The surface this nanobody covers is mostly one helix near the end of the target chain, where hydrophobic side chains sit among acidic ones, together with a neighbouring patch formed by earlier parts of the chain. The target is a helix-turn-helix (HTH) binding protein from Tsarbombavirus, or possibly one domain of it. All structures and binding outcomes here are computed, and none has been measured.

The target sequence is: MFTMTNKKAAKSTATPKRMKKYRMDKGLTIYDLAKRLGVDHSSICNWENGQKYPRRGNLMALEDVLEASYRELFEDLTPEEIVEIDDRRYKRGQA

The starting nanobody, our first baseline, is: QVQLQESGGGLVQAGGSLRLSCTTSGLTGSNIVLSWFRQAPGEEREFVGAIIVSDGNEDYADSVKGRFTISRDNAKNTFYLQMNSLKTEDTAVYYCAAVEFDDDGDSRFRGYWGQGTQVTVSS

A model of the two together, with the target as the first chain:
Amino acid sequence: MFTMTNKKAAKSTATPKRMKKYRMDKGLTIYDLAKRLGVDHSSICNWENGQKYPRRGNLMALEDVLEASYRELFEDLTPEEIVEIDDRRYKRGQA
Amino acid sequence: QVQLQESGGGLVQAGGSLRLSCTTSGLTGSNIVLSWFRQAPGEEREFVGAIIVSDGNEDYADSVKGRFTISRDNAKNTFYLQMNSLKTEDTAVYYCAAVEFDDDGDSRFRGYWGQGTQVTVSS
């Protein structure tokens, strides 16, 4: 049962964004991406978690680095994609 | 500390039904994906289905869509996999899993797995 008595439970409105998948597919850490964009790593975290959205200049740089449109980057991850991203983490420990 | 424990596995005839349970502890909030995977001998682990706690968005593998359903009992900290119209191809060890996807400031996913429960579908 998913009681939605208040749509503004702060965390429940922030499904992770597909930006995370695009960054990981490029083999970039959050620190790598932050360095390339000239932003603090917390900005990358907040964008990927859906807590904040980048301003136009950073958005354009992000599109360039990750080679994807803002529409693609800021779509919500699906349940399967969220689990798939974690599963890659486990397989990394096996290498 | 997060723990997951599967139960409800067993032997069932093809065409039958079985409900698996996963009891959870230590999970908080709603930024969680609850999921089921399965693994047959000699094969890679296969996604079965998942649900996002906060909005009820569900995904299922094509091979089980329409036959398997995930549900939750929040009062018991338990989620279920209802498996109907079972086929011999559904024989596997079934695992429940959870991913916490909201960790302030570092964008980390933390995944947890149960121990597995055997499901065997006989013809």

Numbering runs sequentially along each chain, without an antibody scheme. Every replacement is in the binder, and each mutant is built on and compared with the baseline, the best design so far.

Is the N31→Y/V33→A/G111→Y mutant predicted to be worse at binding than the baseline? Yes, worse, and the baseline stays. In CDR1, N31 only grazes target S12, while V33 rests against target P79, I82 and V83. In CDR3, the backbone of G111 hydrogen-bonds to target D86. The mutant has no reliable pose, so we can only infer that alanine leaves a hydrophobic gap or that a tyrosine crowds the interface.

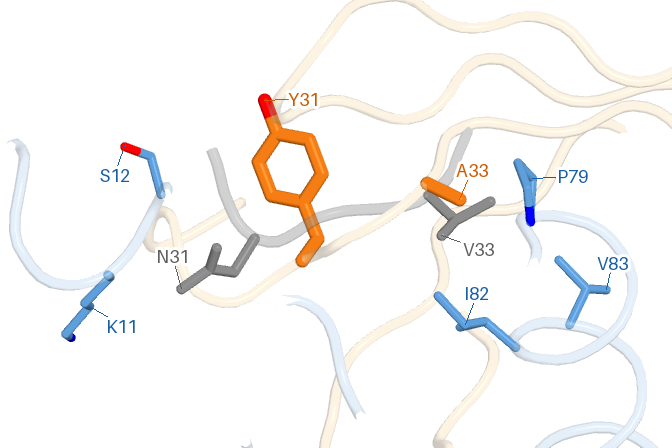
V33→A and N31→Y are overlaid on the baseline pose near target S12, P79, I82 and V83, with old side chains gray, new ones orange and target residues blue. Only one of the repeated predictions is pictured each time, with dashes for its possible hydrogen bonds; the discussion ignores those that don't recur across predictions.

Would V99→I/S107→G, both in CDR3, be a step backward for this binder? Yes, predicted binding worsens, and neither is kept. V99 lies against target I82, V83 and D86, while S107 hydrogen-bonds to target E48 and, through its backbone, to K20. No dependable pose emerges. Glycine removes a hydroxyl and loosens the loop, a plausible cost, but we cannot separate it from the larger isoleucine.

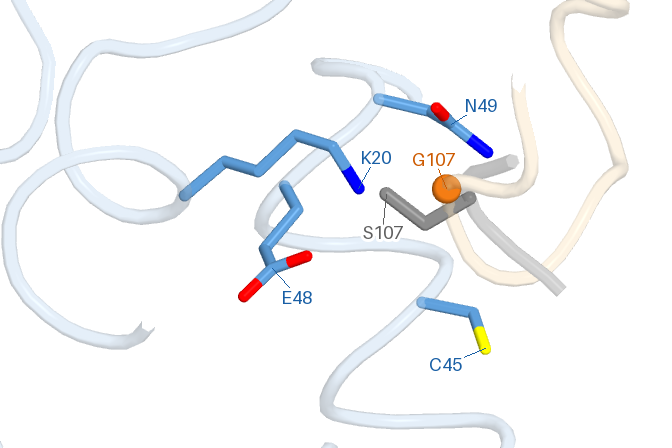
S107→G is overlaid on the baseline pose beside target K20, C45, E48 and N49.

Is the S54→D/D102→A mutant a poorer binder of the target? Yes, it is predicted to be poorer, so we keep the baseline. Neither S54 in CDR2 nor D102 in CDR3 has a steady target contact, and the mutant's placement is uncertain. The contacts do not explain this loss.

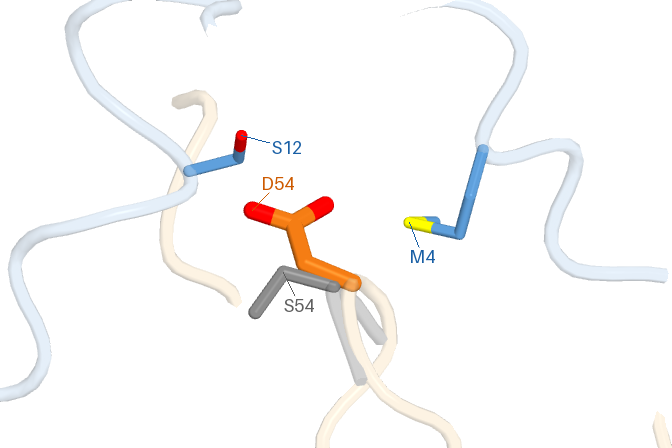
S54→D is overlaid on the baseline pose with target M4 and S12.

Does I52→M/F101→L leave the binder's affinity intact? Predicted affinity actually increases, and this pair enters the baseline. In CDR2, I52 packs against target P79, whereas the more flexible methionine brushes T15, P16, P79 and I82. In CDR3, leucine covers target P16 and I82 just as phenylalanine does. That hydrophobic patch seems not to require a ring, though either replacement could supply the gain.

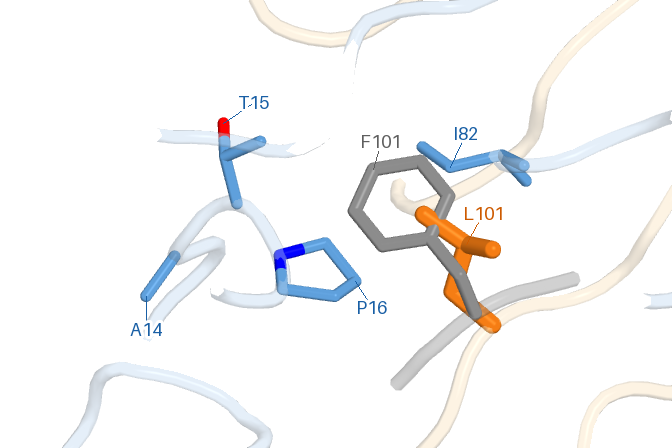
F101→L is shown with target A14, T15, P16 and I82.

Is the V99→D mutant worse at binding than the baseline? Yes, far worse in the prediction, and valine stays. Its contacts with target I82, V83 and D86 give way to no credible pose at all. This single replacement suggests a clear reason: aspartate would bury a charge against two hydrophobic side chains, right beside another negative charge.

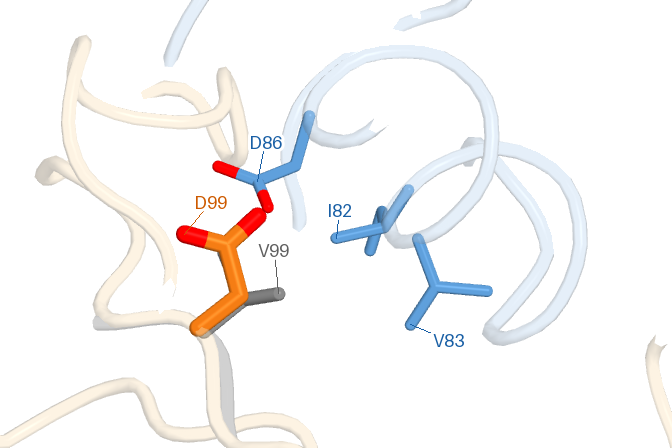
V99→D is overlaid on the baseline pose against target I82, V83 and D86.

Would D59→V/V99→L be a step backward? Yes, a large predicted one, and both are dropped. D59 in CDR2 hydrogen-bonds to target T78 and the backbone of E80, and packs against P79 and E80. It sits at the start of the helix, where exposed backbone NH groups welcome an acceptor, despite the nearby charge of E80. Valine cannot make those bonds, and leucine may fit position 99 badly. Without a trustworthy pose, both remain suspects.

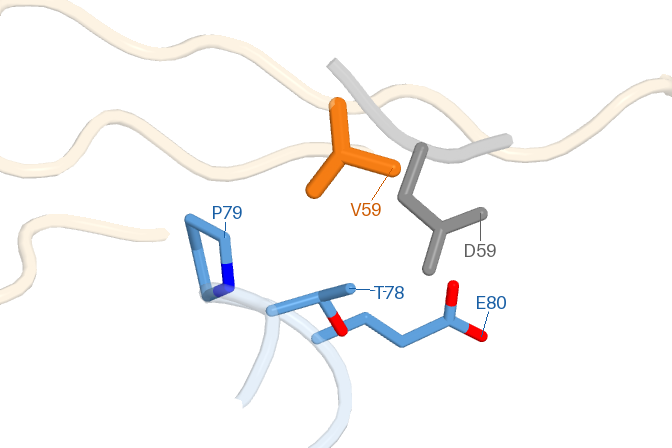
D59→V is shown with target T78, P79 and E80.

Is the D103→P/D106→S mutant a poorer binder? No, it is predicted to be a better one, and becomes the baseline. At CDR3 position 103, a backbone hydrogen bond to target N49 disappears, and proline makes no steady contact. Position 106 goes from no steady contact to lightly touching target I30 and C45. These contacts hardly explain a gain; perhaps stiffening the loop or shedding two negative charges helps.

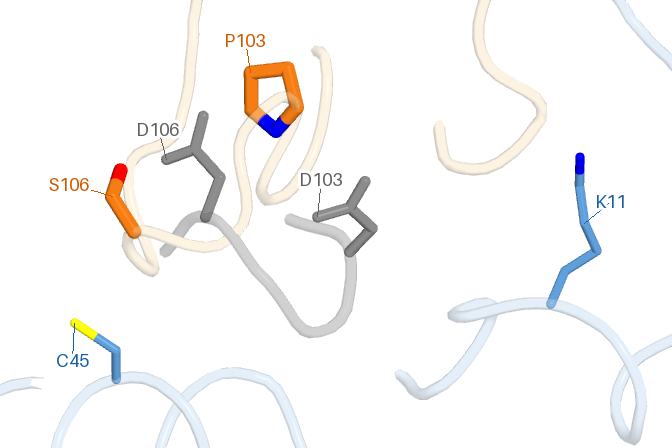
D106→S and D103→P are shown with target K11 and C45.

Does S107→N leave affinity intact? No, predicted affinity drops, so serine remains. Asparagine preserves the bonds to target K20 and E48 and the packing against C45, and it adds I30. Elsewhere, binder E44 loses its salt bridge to target K91. The local contacts show no obvious defect, though a larger side chain may be harder to accommodate here.

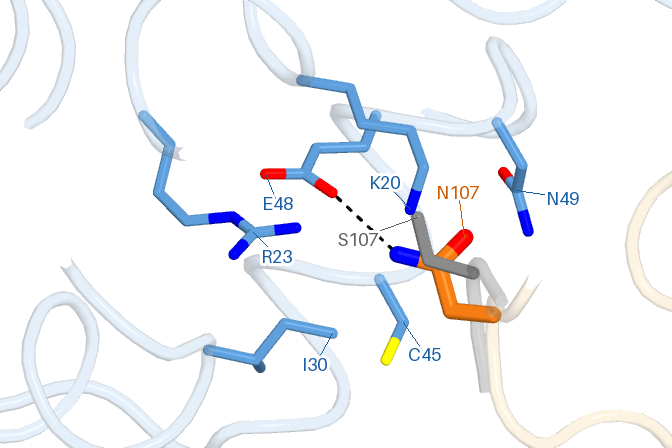
S107→N is shown among target K20, R23, I30, C45, E48 and N49.

Is the R108→S mutant worse at binding? No, it is predicted to be better, and we carry it forward. This CDR3 arginine skims target R89, while serine skims K20 and its neighbour S107 gains a hydrogen bond to K20. Removing a positive charge near two basic target residues probably helps. The bridge from binder E44 to target K91 vanishes here too, so losing it need not spoil a design.

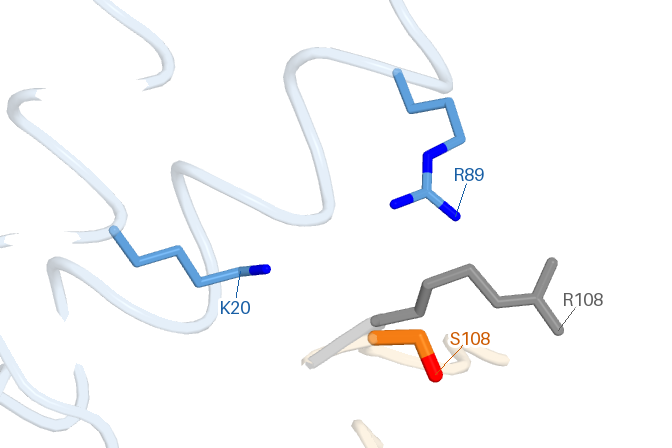
R108→S is shown with target K20 and R89.

Would D59→K/S107→H be a step backward? Yes, predicted binding worsens sharply, and the baseline holds. Lysine might look attractive beside target E80, but it merely packs against T78, P79 and E80, losing both aspartate hydrogen bonds. Histidine still touches target C45 but trades the bonds to K20 and E48 for one to N49. Two polar anchors go together, and either loss could matter.

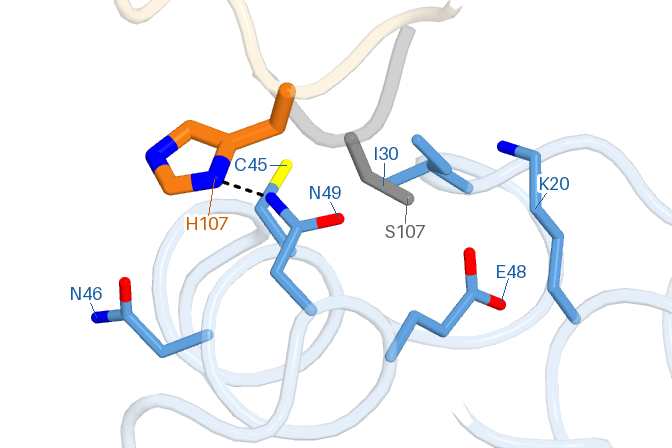
S107→H is shown among target K20, I30, C45, N46, E48 and N49.

Is the D59→E/S107→M/F109→L mutant a poorer binder? Yes, far poorer by prediction, and it is discarded. Glutamate preserves the hydrogen bonds of position 59, but the pose shifts. In the baseline, CDR3 residue F109 nestles among target P16, K20, I82 and I85, with a backbone bond to R89. Now M107 takes over those contacts, abandoning E48, and L109 barely reaches D86. The binder's bonds from N31 to target S12 and from D102 to target N49 also go, as does its F47 packing on target V83. The loop seems to slip so that methionine fills the hydrophobic site.

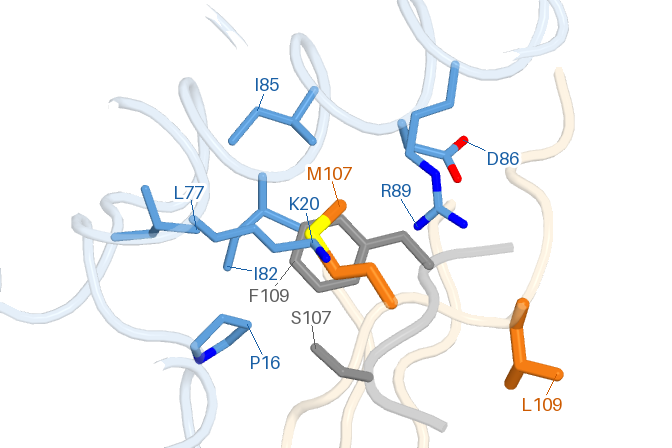
S107→M and F109→L are shown near target P16, K20, I82, I85, D86 and R89, with the old binder overlaid on the new pose.

Does V99→I/L101→W leave affinity intact? No, predicted affinity falls steeply, and the baseline stands. Isoleucine adds target V83 to valine's current contacts with I82 and D86, and tryptophan covers P16 and I82 as leucine does. Yet the pose moves, separating binder V33, D102 and S107 from target V83, N49 and C45, respectively. Enlarging two side chains that both press on I82 may be too much at once.

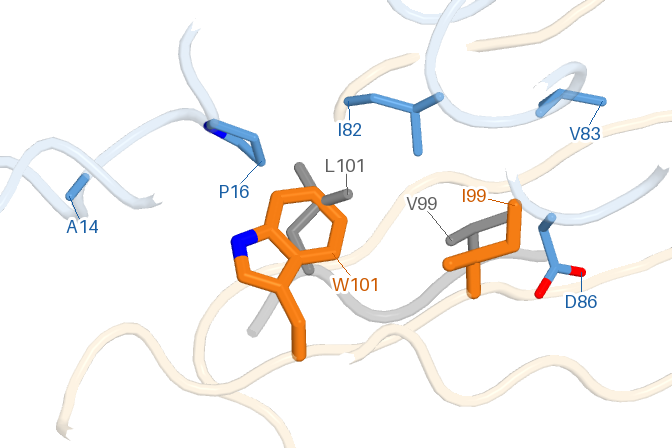
V99→I and L101→W are shown with target A14, P16, I82, V83 and D86.

Is the M52→Q/L101→W/G111→S mutant worse at binding? No, it is predicted to be better, and all three join the baseline. Glutamine turns methionine's light contacts into a hydrogen bond to target T15. Tryptophan keeps P16 and I82 and adds a bond to the backbone of A14, which leucine's side chain cannot offer. Serine bonds to target D86, which glycine now only brushes.

Nearby, binder S30 gains a bond to target T13, and P103 engages target A14 and N49, although D102 loses its bond and S107 loses some contacts. The new hydrogen bonds plausibly drive the gain, but no one replacement earns the credit. Tryptophan evidently can fit, at least with these partners and valine at 99.

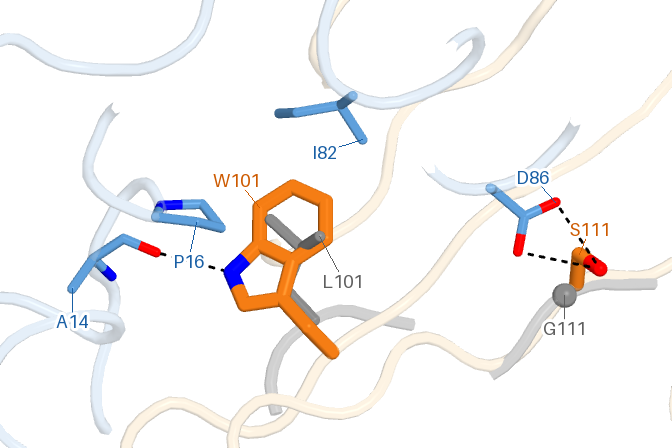
L101→W and G111→S are shown with target A14, P16, I82 and D86.

Would V99→I/D104→Y/R110→Q, all in CDR3, be a step backward? No, the prediction is more like standing still, and the baseline is unchanged. Isoleucine keeps valine's contacts, tyrosine swaps a hydrogen bond to target S12 for packing against S12 and Q51, and glutamine gives up a faint touch on D86. Binder S107 regains contacts, while V33 loses target V83. So isoleucine can be tolerated at 99, even beside W101, and simple crowding cannot fully explain that pair's earlier loss.

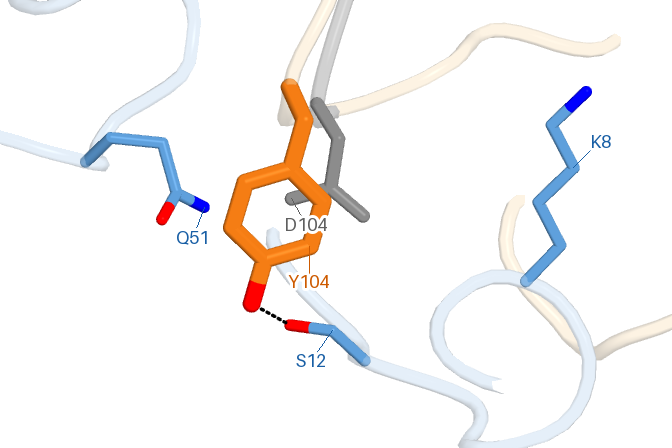
D104→Y is shown with target K8, S12 and Q51.

Is the N57→R/G105→S mutant a poorer binder? No, it is predicted to be equivalent, and is not adopted. In CDR2, arginine keeps asparagine's packing against target P79 and adds a bond to the backbone of L77. In CDR3, position 105 loses its backbone bond to target N49, but S106 makes one instead. Binder F47 and V99 lose contact with target V83, so gains and losses may cancel.

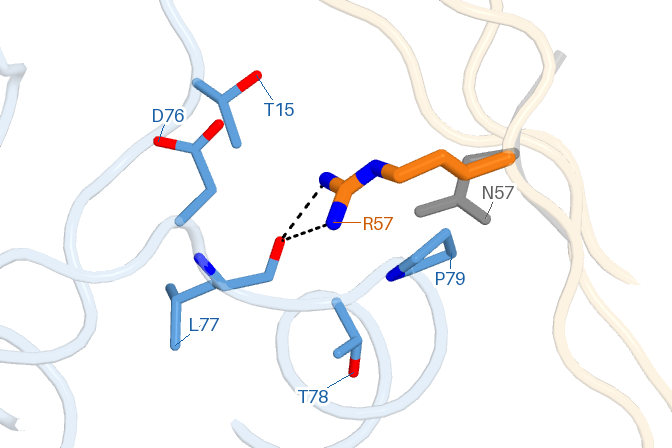
N57→R is shown with target T15, D76, L77, T78 and P79.

Does E58→A/P103→S/G105→L leave affinity intact? No, predicted affinity drops greatly, and none is kept. E58 in CDR2 only grazes target P79, and alanine has no steady contact. P103 packs against target S12 and A14 and bonds to N49 through its backbone, whereas serine makes only glancing contacts. Leucine loses the backbone bond of G105 to N49. Binder D104 also lets go of target S12, and V33 and V99 of target V83. Replacing both proline and glycine probably reshapes the loop, although their separate effects are unknown.

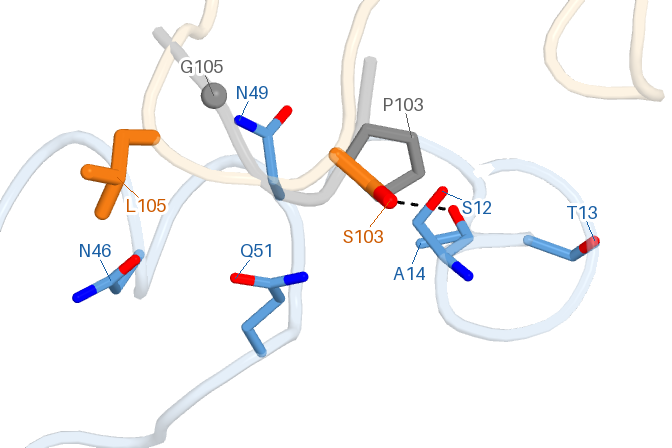
P103→S and G105→L are shown among target S12, T13, A14, N46, N49 and Q51.

The best design overall carries I52→Q/F101→W/D103→P/D106→S/R108→S/G111→S relative to the start. It is predicted to bind far better than the starting nanobody, with a confidently modelled interface.

Its sequence is: QVQLQESGGGLVQAGGSLRLSCTTSGLTGSNIVLSWFRQAPGEEREFVGAIQVSDGNEDYADSVKGRFTISRDNAKNTFYLQMNSLKTEDTAVYYCAAVEWDPDGSSSFRSYWGQGTQVTVSS

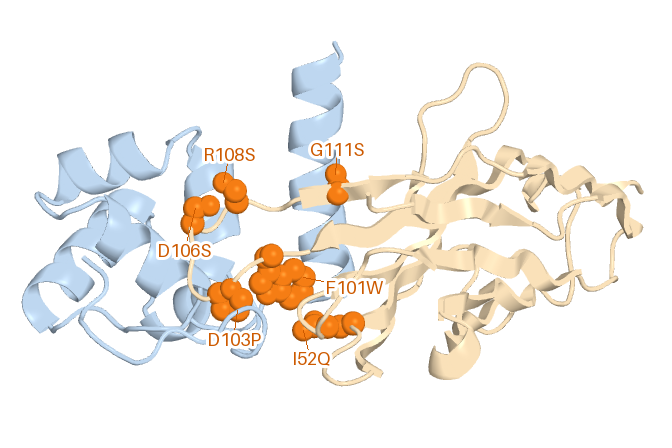
The final complex shows the target in pale blue and the binder in pale orange, with side chains that differ from the start as orange spheres.

What, then, does this target want? The predictions favor hydrophobic cover for its P79, I82, V83, I85 and P16, supplied by binder V33, V99, W101 and F109, with framework F37 and F47 alongside. Position 99 suits a compact, branched hydrophobic side chain, while 101 accepts leucine or, in the right company, tryptophan.

Around that core they favor well-placed polar groups: binder D59 at the start of the helix, a small serine at 107 by target K20 and E48, Q52 by target T15, and S111 by target D86. Framework R45 and E44 pair with target D87 and K91, though the latter bridge appears dispensable. Binder P103 and G105 hold CDR3 against target N49.

The clearest things to avoid, each tested alone, are aspartate at 99, asparagine at 107 and arginine at 108. Combined replacements also argue, less directly, against removing the acceptor at 59, putting bulk at 107, shrinking F109, or replacing P103 and G105 together.